# Recognition of a Pedobacter NTF2 family protein by a nanobody

The target was a nuclear transport factor 2 (NTF2) family protein from Pedobacter. Its binding site spanned helices, strands and loops, and combined a group of phenylalanines with several positively charged side chains.

Target sequence: MKRNLFVLLLLVVGSRALAQNTAPGGEEKAVKSAINQLFQGMLQADSALAAGAFDRGVVLQTIKTGSGNNMVQTDQLNSFLSFVARGKKGRFEERIVFTHVHIDGPLASVWTDYQFFNSGIFSHCGVNSFQLVKKEGGWKIVHLIDTRRKEPCKPQP

Starting nanobody (VHH): QVQLVESGGGSVQAGGSLRLSCAASGRDSFLFAMAWFRQAPGKERENVAVILSFLYIEYYAESVKGRFTISRDNAKNTVYLQMNSLKPEDTAVYYCAATSTDPDRLTEPSGVDYWGQGTQVTVSS

Folding the sequences together gives this model.
């Protein structure tokens, strides 16, 4: 009787070790980390760090508001990374708040409020909408589109 | 080396509009920021507007806010200055300017890496 309990305990321990590799809270942290890596790359003028957050086929877009029409500007990843590399440390600071994080297996959809600062001076605010895919190298951004405005801005923590 | 070529200058009556264009070309033509400057007769060259690449960040001199709009077409490597409600005081040679290094300095002529040849804008009363 007592010896059979030791066998069951070993099996339970093995099951716990396997389960920790798929913990849902760990995936939310990993998704947030991939997004924060982008903004750390921008802040540090480190284009390699920023590039690591993206899938190579990423779609980067901004909604431009105009006289009665909203237009979508699409930017090329390599052009954006060159822009990051030519900055200086501390110049391009995006402060974000994660408002929605939704994960379904290898898919994540993330909504952030943001305020953007250029050399410490407020520039604009809006919302970032991210789509991410879990790949062998981790979570990668496959689509980013944002809004931009001077006001209203959401409070920062 | 980068070359900047302005176009769209001319004469217009007060209250009129003009649109200036500046096309950038050359080897390594990535430009971190582009700007318009102007120089009226007997005055120093002054910044009019600045636009940063890819962040859609725009700055304007106080004297032109609400009347002038800077914009950029990244695919064409071209910057525009839409000038509305023109005044005789806007009469100047307008210069396209750019930097590939430090855009914080584009508000001053000494911070410019590349200049265009200039285009005349004349606003008559």
């Amino acid at each position: 009787m007592k010896r059979n309990l030791f066998v069951l305990l070993l099996l339970v321990v093995g099951s716990r070790a396997l389960a920790q590799n798929t913990a849902p809270g760990g995936e939310e942290k990993a998704v947030k980390s991939a997004i924060n890596q982008l903004f750390q790359g921008m802040l540090q003028a480190d284009s390699a760090l920023a590039a690591g957050a993206f899938d190579r086929g990423v779609v980067l877009q901004t909604i431009k508001t105009g006289s009665g029409n909203n237009m979508v500007q699409t930017d090329q990843l390599n052009s954006f990374l060159s822009f990051v590399a030519r900055g200086k440390k501390g110049r391009f600071e995006e402060r974000i708040v994660f408002t929605h994080v939704h994960i379904d297996g290898p898919l994540a959809s993330v909504w952030t409020d943001y305020q953007f600062f250029n050399s410490g001076i407020f520039s604009h605010c809006g919302v970032n909408s991210f789509q991410l895919v879990k790949k062998e190298g981790g979570w990668k951004i496959v689509h980013l589109i944002d809004t931009r405005r001077k006001e209203p801005c959401k409070p920062q923590p | 080396q980068v070359q900047l070529v302005e176009s769209g200058g001319g004469s217009v009556q007060a209250g009129g509009s003009l649109r200036l264009s500046c096309a950038a070309s050359g080897r390594d033509s990535f430009l971190f920021a582009m700007a318009w400057f102007r120089q009226a007769p007997g005055k120093e060259r002054e910044n009019v507007a600045v636009i940063l690449s890819f962040l859609y960040i725009e700055y304007y001199a106080e004297s032109v806010k609400g009347r002038f709009t800077i914009s950029r077409d990244n695919a064409k490597n071209t910057v525009y200055l839409q000038m509305n409600s023109l005044k005789p005081e806007d009469t100047a040679v307008y210069y396209c300017a750019a930097t590939s290094t430090d855009p914080d300095r584009l508000t001053e002529p000494s911070g410019v890496d590349y200049w265009g040849q200039g285009t005349q804008v004349t606003v008559s009363s």

Residues are numbered sequentially along each chain, not by an antibody scheme. Every structure and binding outcome described here was predicted by computation rather than measured.

Of the nanobody's three binding loops, CDR1 lay against target Ser82, Phe83, Arg86 and Phe92, CDR2 covered target Phe83, Phe92 and Phe116, and CDR3 reached target Arg86, Lys88 and Arg91. A script chose the nanobody substitutions, and each candidate was built from and compared with the running best, initially the starting design.

## Phe32Trp + Asp104Glu

Phe32 in CDR1 rested against target Phe83, Arg86 and Phe92, while Asp104 in CDR3 formed salt bridges with target Lys88 and Arg91. Enlarging both was predicted to destabilize the complex severely, and no reliable binding geometry emerged. Both substitutions preserved chemical character, which suggested that size mattered at one position or both.

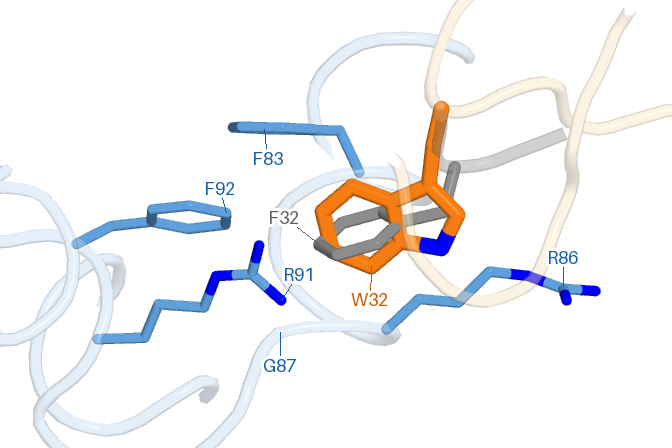
Phe32Trp, with the old side chain in gray, the new one in orange, and target residues including Phe83, Arg86 and Phe92 in blue. Here and below, any dashes link polar atoms that lie close in one sampled model; the text goes by what most predictions agree on, which may be fewer bonds.

## Tyr59Leu + Asp104Thr

Tyr59 in CDR2 was hydrogen-bonded to target Asn118, and binder Asp104 paired with the target's basic loop at Lys88 and Arg91. Predicted affinity decreased sharply, and the nanobody's placement became uncertain. A leucine side chain cannot form hydrogen bonds and threonine has no charge, so either loss could have contributed.

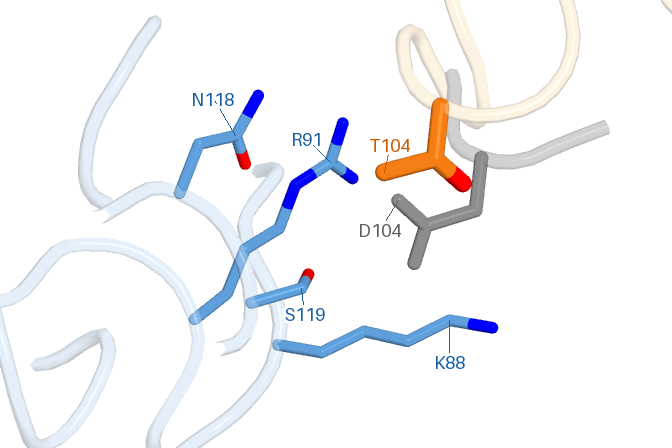
Asp104Thr beside target Lys88, Arg91, Asn118 and Ser119.

## Phe30Tyr + Tyr56His

Phe30 in CDR1 lay on the target helix at Ser82, Phe83 and Arg86, and Tyr56 in CDR2 leaned on target Arg148. The pair of substitutions was predicted to be deleterious. Without a dependable model of the complex, contacts could not explain why.

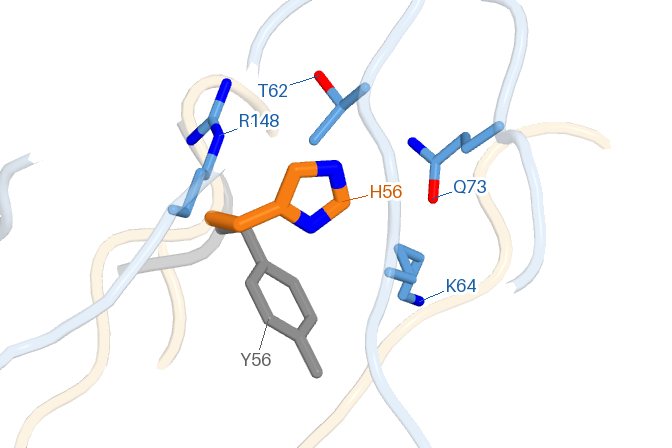
Tyr56His near target Thr62, Lys64, Gln73 and Arg148.

## Leu55Gly + Ser100Lys

Leu55 in CDR2 sat among target Phe83, Phe92 and Phe116, with a backbone hydrogen bond to target Arg148. Ser100 in CDR3 made a backbone hydrogen bond to target Arg86. This candidate was predicted to be strongly deleterious and had no well-defined binding mode. Stripping the leucine from its aromatic surroundings was a plausible cause, although that substitution was not tested alone.

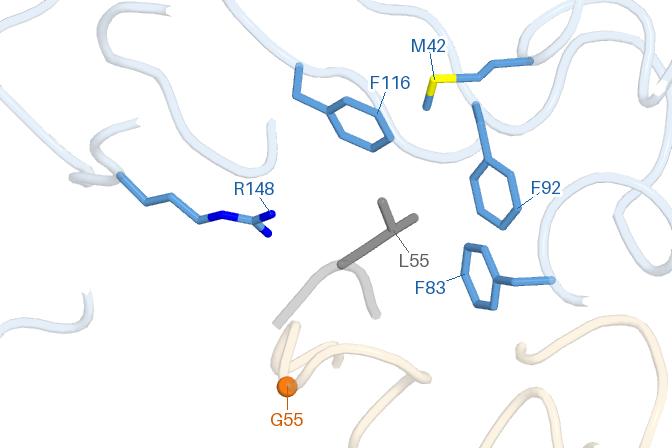
Leu55Gly, overlaid on the earlier design's pose, with target Met42, Phe83, Phe92, Phe116 and Arg148.

## Phe54Thr

Phe54 in CDR2 contacted target Asp75 and Phe83. With threonine in its place, predicted affinity decreased, and the complex could not be modelled with confidence. The small, polar side chain probably could not replace the broad surface that the ring had offered the target.

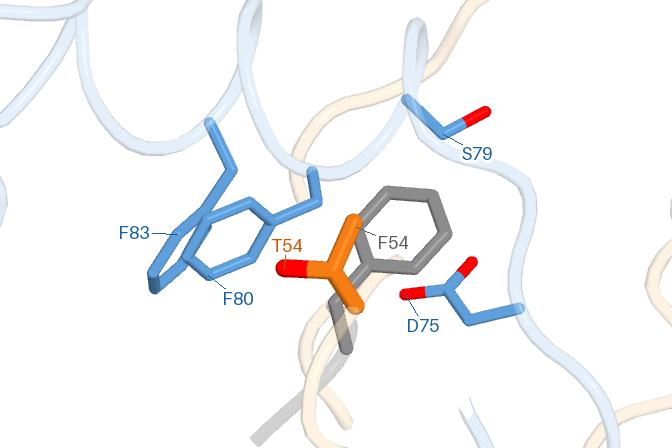
Phe54Thr with target Asp75, Ser79, Phe80 and Phe83.

## Phe32Leu + Asp102Tyr

Binder Phe32 touched target Phe83, Arg86 and Phe92, whereas Asp102 in CDR3 only grazed target Lys88. A large decrease in predicted affinity followed, leaving no trustworthy structure. The cause may have been the missing ring, the exchange of an acid for a bulky group near the target's basic loop, or both.

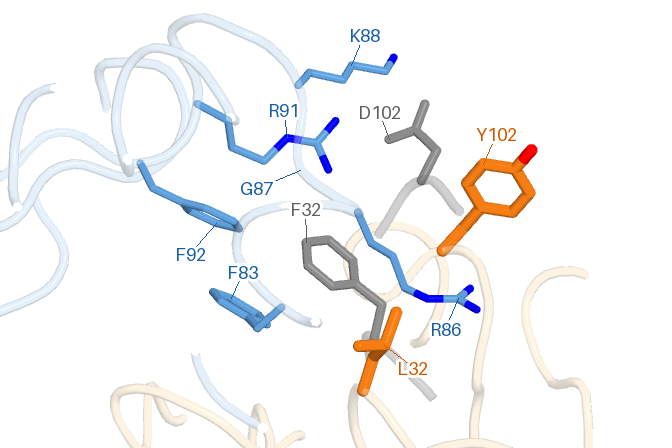
Phe32Leu + Asp102Tyr with target Phe83, Arg86, Lys88, Arg91 and Phe92.

## Leu52His + Tyr59Arg + Asp104Ile

In CDR2, Leu52 met target Phe92 and Tyr59 bonded to target Asn118, while in CDR3 Asp104 paired with target Lys88 and Arg91. Together the substitutions were predicted to destabilize the complex greatly. New contacts could not be assigned, but adding a positive charge and removing a negative one probably suited this basic site poorly.

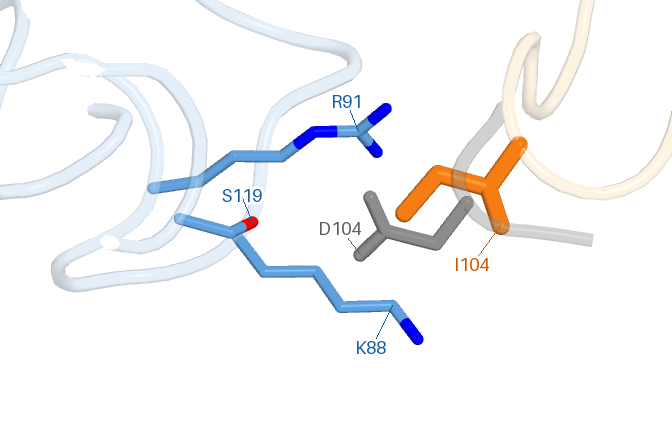
Asp104Ile near target Lys88, Arg91 and Ser119.

## Ser53Leu + Tyr56Gly + Gly111Arg

In CDR2, Ser53 brushed target Phe83 and Tyr56 lay against target Arg148. Gly111 in CDR3 had no persistent partner on the target. The combination was predicted to be deleterious, so the starting design remained the running best. Binder Leu53 and Arg111 made no stable target contact, and Gly56 scarcely reached target Arg148. Binder Asp102 gained a salt bridge to target Arg91, and the contacts gave no clear explanation for the decline.

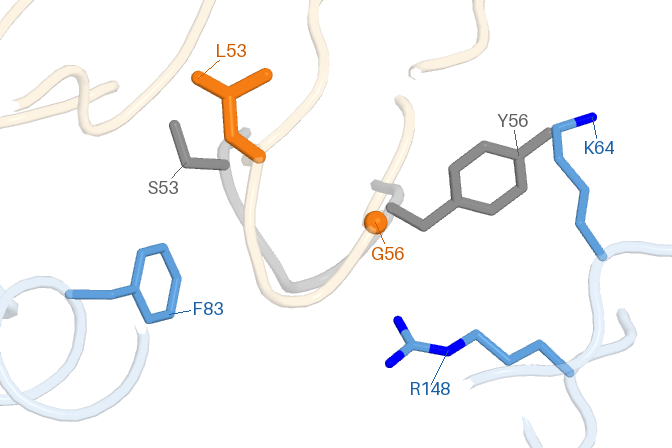
Ser53Leu + Tyr56Gly with target Lys64, Phe83 and Arg148.

## Tyr56Gly

Here the only change was removal of the binder ring that lay against target Arg148. Predicted affinity increased, and this candidate became the running best.

Gly56 only skimmed target Ser123, His124 and Arg148, but its neighbours gained contacts. Binder Leu55 reached target Met42 and switched its backbone hydrogen bond from target Arg148 to His124, while binder Ile57 met target Phe92. The small, flexible glycine probably let CDR2 settle more closely onto the hydrophobic surface. By comparison, Ser53Leu, Gly111Arg or both had apparently masked this benefit in the previous candidate.

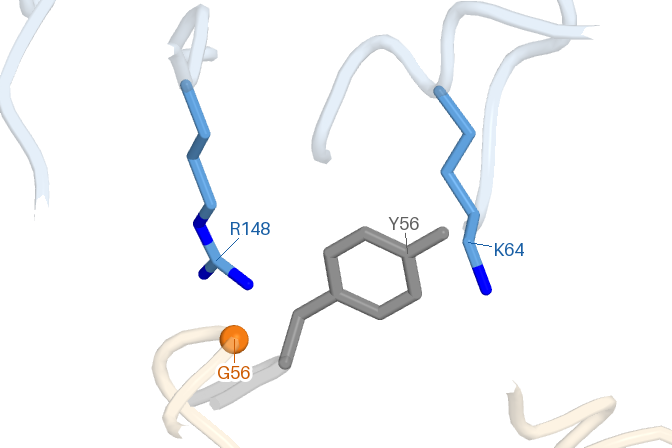
Tyr56Gly near target Lys64 and Arg148.

## Phe32Leu + Asp102Tyr, second occurrence

In the running best, Phe32 still touched target Phe83, Arg86 and Phe92, and Asp102 now formed salt bridges with target Lys88 and Arg91. The pair was again predicted to be strongly deleterious, with no credible bound arrangement. The adjustment in CDR2 evidently could not compensate for replacing this ring and this acid together.

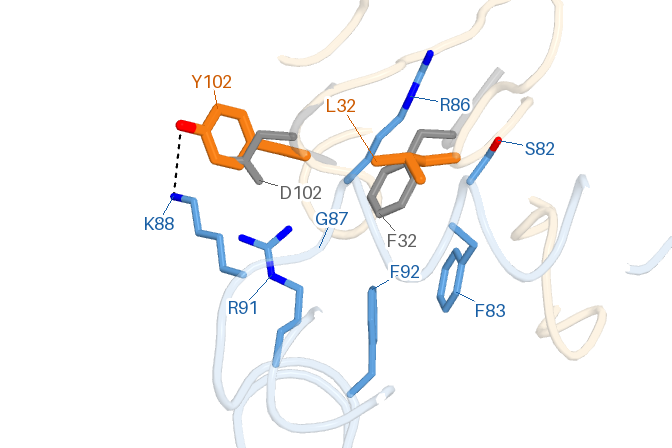
Phe32Leu + Asp102Tyr among target Ser82, Phe83, Arg86, Lys88, Arg91 and Phe92.

## Ile57Thr + Asp104Lys

Ile57 in CDR2 contacted target Phe92, Phe116 and Asn118, and binder Asp104 formed a salt bridge with target Arg91. Predicted affinity decreased steeply, and the binding geometry was unresolved. Threonine may have weakened the nonpolar packing, and lysine may have been repelled by the arginine that had attracted aspartate.

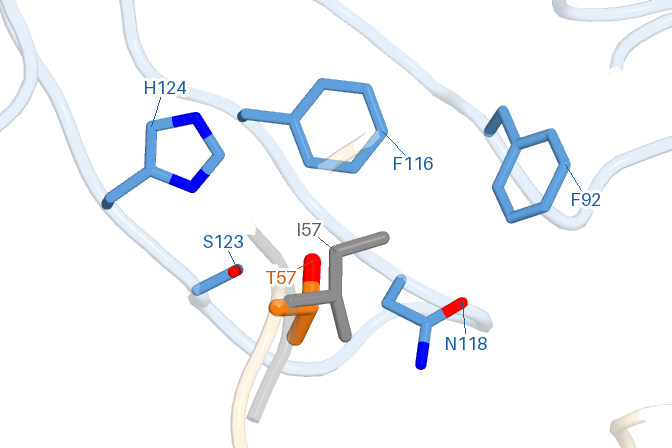
Ile57Thr, overlaid on the earlier design's pose, with target Phe92, Phe116 and Asn118.

## Leu55Asp

Binder Leu55 nestled among target Met42, Phe83, Phe92 and Phe116, with a backbone hydrogen bond to target His124. Aspartate was predicted to destabilize the complex severely, and no convincing pose remained. Although it branches much as leucine does, aspartate carries a charge that is costly to withdraw from water. This position therefore appeared to need a hydrophobic side chain.

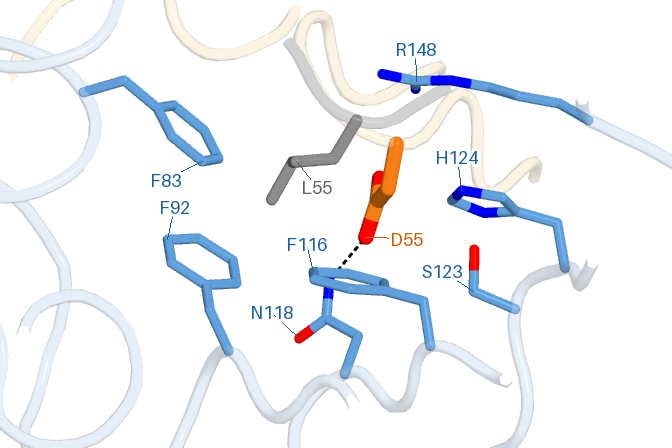
Leu55Asp with target Phe83, Phe92, Phe116 and His124.

## Phe30Trp + Phe54Leu + Pro103Glu

Binder Phe30 touched target Phe83 and Arg86, binder Phe54 covered target Asp75, Ser79, Phe80 and Phe83, and Pro103 in CDR3 rested on target Arg91. The candidate was predicted to be highly deleterious.

Locally, little seemed lost: Trp30 added target Ser79 and Ser82, Leu54 kept the same partners, and Glu103 formed a salt bridge with target Arg91. However, binder Leu55 lost target Met42 and returned its hydrogen bond from target His124 to Arg148, while binder Ile57 lost target Phe92. A poorer seating of CDR2 may have outweighed the local gains.

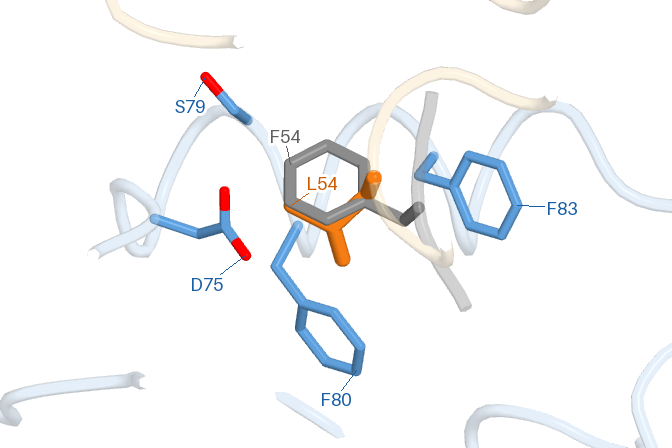
Phe54Leu beside target Asp75, Ser79, Phe80 and Phe83.

## Phe30Asp + Leu52Trp

Binder Phe30 lay against target Phe83 and Arg86, and binder Leu52 against target Phe83 and Phe92. Replacing both decreased predicted affinity. Trp52 kept the leucine's partners and added target Arg91 and Asn118, but Asp30 merely brushed target Ser79 and Ser82, and binder Ile57 lost target Phe92. Reduced packing on the helix was a likely cost, though the two substitutions were not separated.

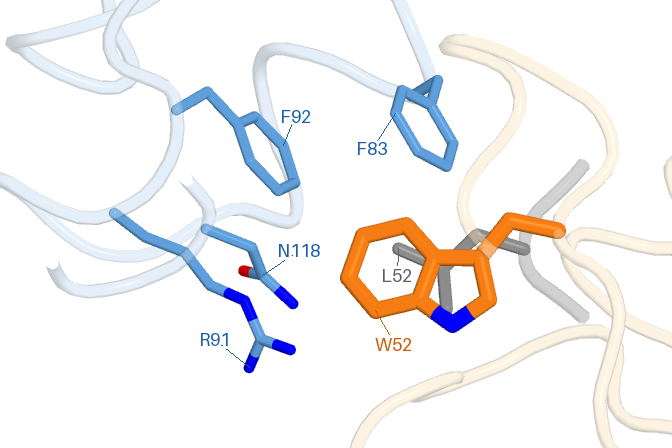
Leu52Trp with target Phe83, Arg91, Phe92 and Asn118.

## Leu52Thr + Asp104Tyr

Binder Leu52 spanned target Phe83 and Phe92, and binder Asp104 paired with target Arg91. These substitutions were predicted to destabilize the complex greatly, and the nanobody could not be placed reliably. Less hydrophobic surface and a missing salt bridge were both possible causes.

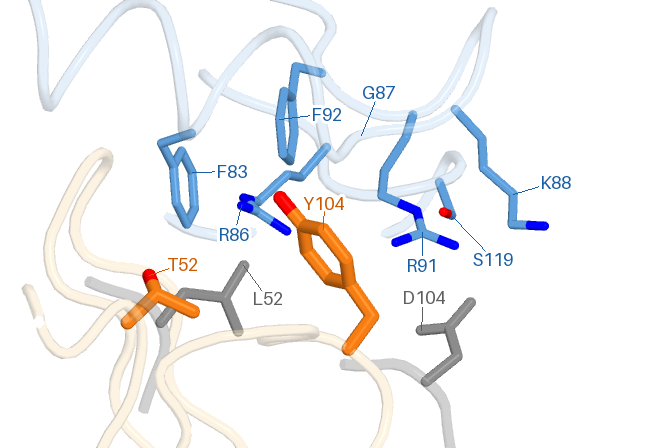
Leu52Thr + Asp104Tyr with target Phe83, Lys88, Arg91 and Phe92.

## Thr99Val + Thr101Glu

In CDR3, Thr99 had no lasting target contact and Thr101 only lightly touched target Arg86. The pair was predicted to be beneficial and joined Tyr56Gly in the running best. Neither new side chain engaged the target consistently, although binder Phe32 gained contact with target Gly87. Direct contacts thus explained little; an altered loop shape or longer-range attraction between glutamate and the basic site may have helped.

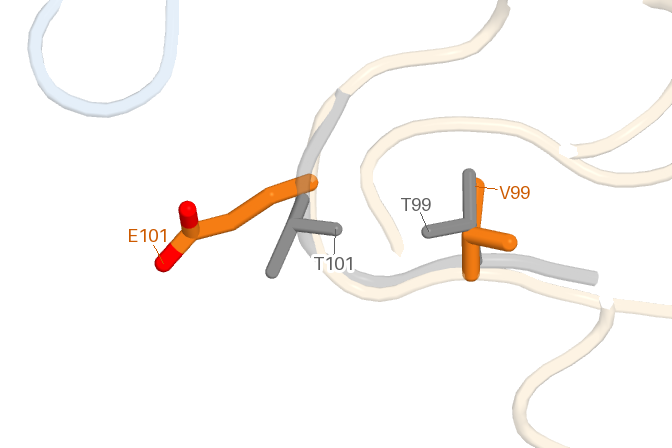
Thr99Val + Thr101Glu, with no target residue close enough to be drawn.

## Phe30Glu + Phe54Leu + Leu55Met

Binder Phe30 contacted target Ser82, Phe83 and Arg86, and binder Phe54 covered target Asp75, Ser79, Phe80 and Phe83. Binder Leu55 sat among target Met42, Phe83, Phe92 and Phe116. With all three replaced, predicted affinity decreased.

Glu30 made only glancing contact with target Ser79 and Arg86, Leu54 retained its partners, and Met55 exchanged target Phe92 for Phe80. Binder Phe32 lost target Gly87, and binder Asn74 lost a hydrogen bond to target Asp75. Thinner aromatic coverage of the helix was one plausible explanation.

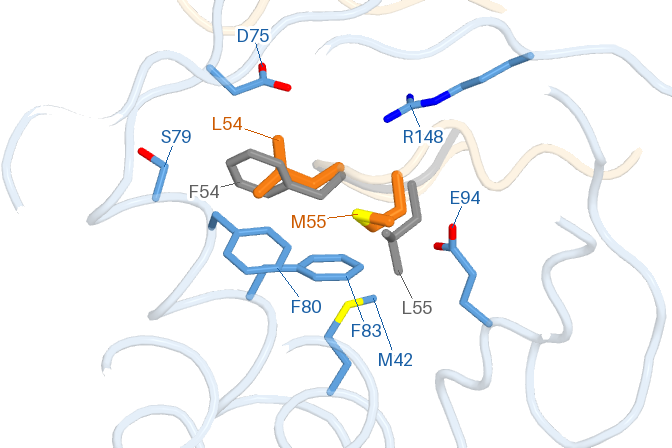
Phe54Leu + Leu55Met with target Met42, Asp75, Ser79, Phe80 and Phe83.

## Leu52Trp + Ser100Lys + Arg105Ile

Binder Leu52 touched target Phe83 and Phe92. In CDR3, Ser100 grazed target Arg86 and Arg105 had no regular target contact. This combination was predicted to stabilize the complex and became the running best.

Trp52 contacted the same two rings, Lys100 stayed marginal, and Ile105 remained without a target partner. Binder Glu101 now rested on target Arg86, and binder Asp104 gained a backbone hydrogen bond to target Arg91. Hydrogen bonds from binder Arg72 and Asn74 to target Lys64 and Asp75, respectively, disappeared. A broader aromatic surface or a better-seated CDR3 could have produced the gain, but no single substitution could be credited. Leu52Trp and Ser100Lys had each appeared in an unfavorable candidate, showing the risk of judging a substitution from one combination.

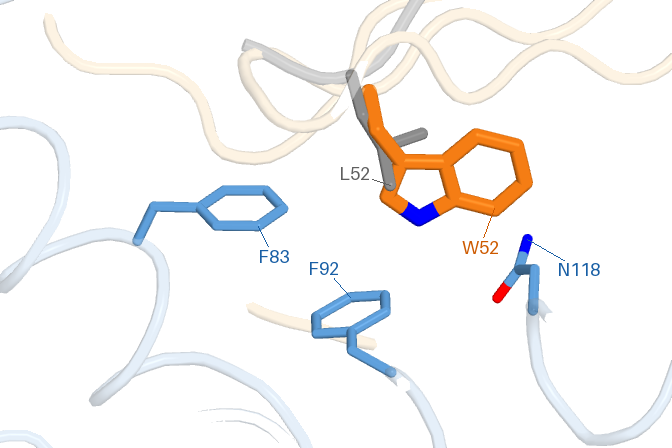
Leu52Trp beside target Phe83, Phe92 and Asn118.

## The resulting design

The overall best carried Leu52Trp + Tyr56Gly + Thr99Val + Ser100Lys + Thr101Glu + Arg105Ile. Its predicted affinity was far greater than that of the starting nanobody, and its interface was modelled with confidence.

Final sequence: QVQLVESGGGSVQAGGSLRLSCAASGRDSFLFAMAWFRQAPGKERENVAVIWSFLGIEYYAESVKGRFTISRDNAKNTVYLQMNSLKPEDTAVYYCAAVKEDPDILTEPSGVDYWGQGTQVTVSS

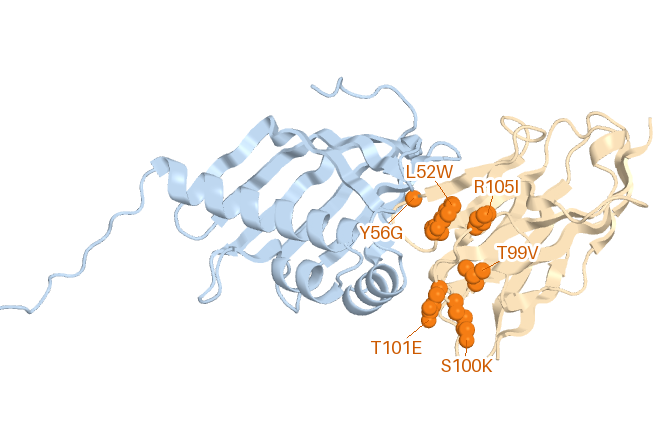
The whole final complex, with the target in pale blue, the binder in pale orange, and side chains that differ from the start as orange spheres.

## What the target wants from a binder

The predictions favored hydrophobic coverage of target Phe83, Phe92 and Phe116 and the adjoining helix surface. On the binder, this meant phenylalanines at positions 30, 32 and 54, a large nonpolar residue at 52, and aliphatic Leu55 and Ile57 flanking a glycine at 56. Single substitutions supported the choices at 54, 55 and 56; the others rested on combinations.

Opposite target Lys88 and Arg91, the predictions favored acidic side chains at binder positions 102 and 104, with Pro103 between them. Every candidate that replaced either aspartate fared much worse, even with glutamate at 104, although each also carried another substitution.

The predictions argued against a negative charge at binder position 55 and a small polar residue at 54. Less directly, they disfavored acids at 30, a change of size at 32, and polar residues at 52 or 57. Extra contacts at one position did not ensure higher predicted affinity when the fit of CDR2 suffered elsewhere.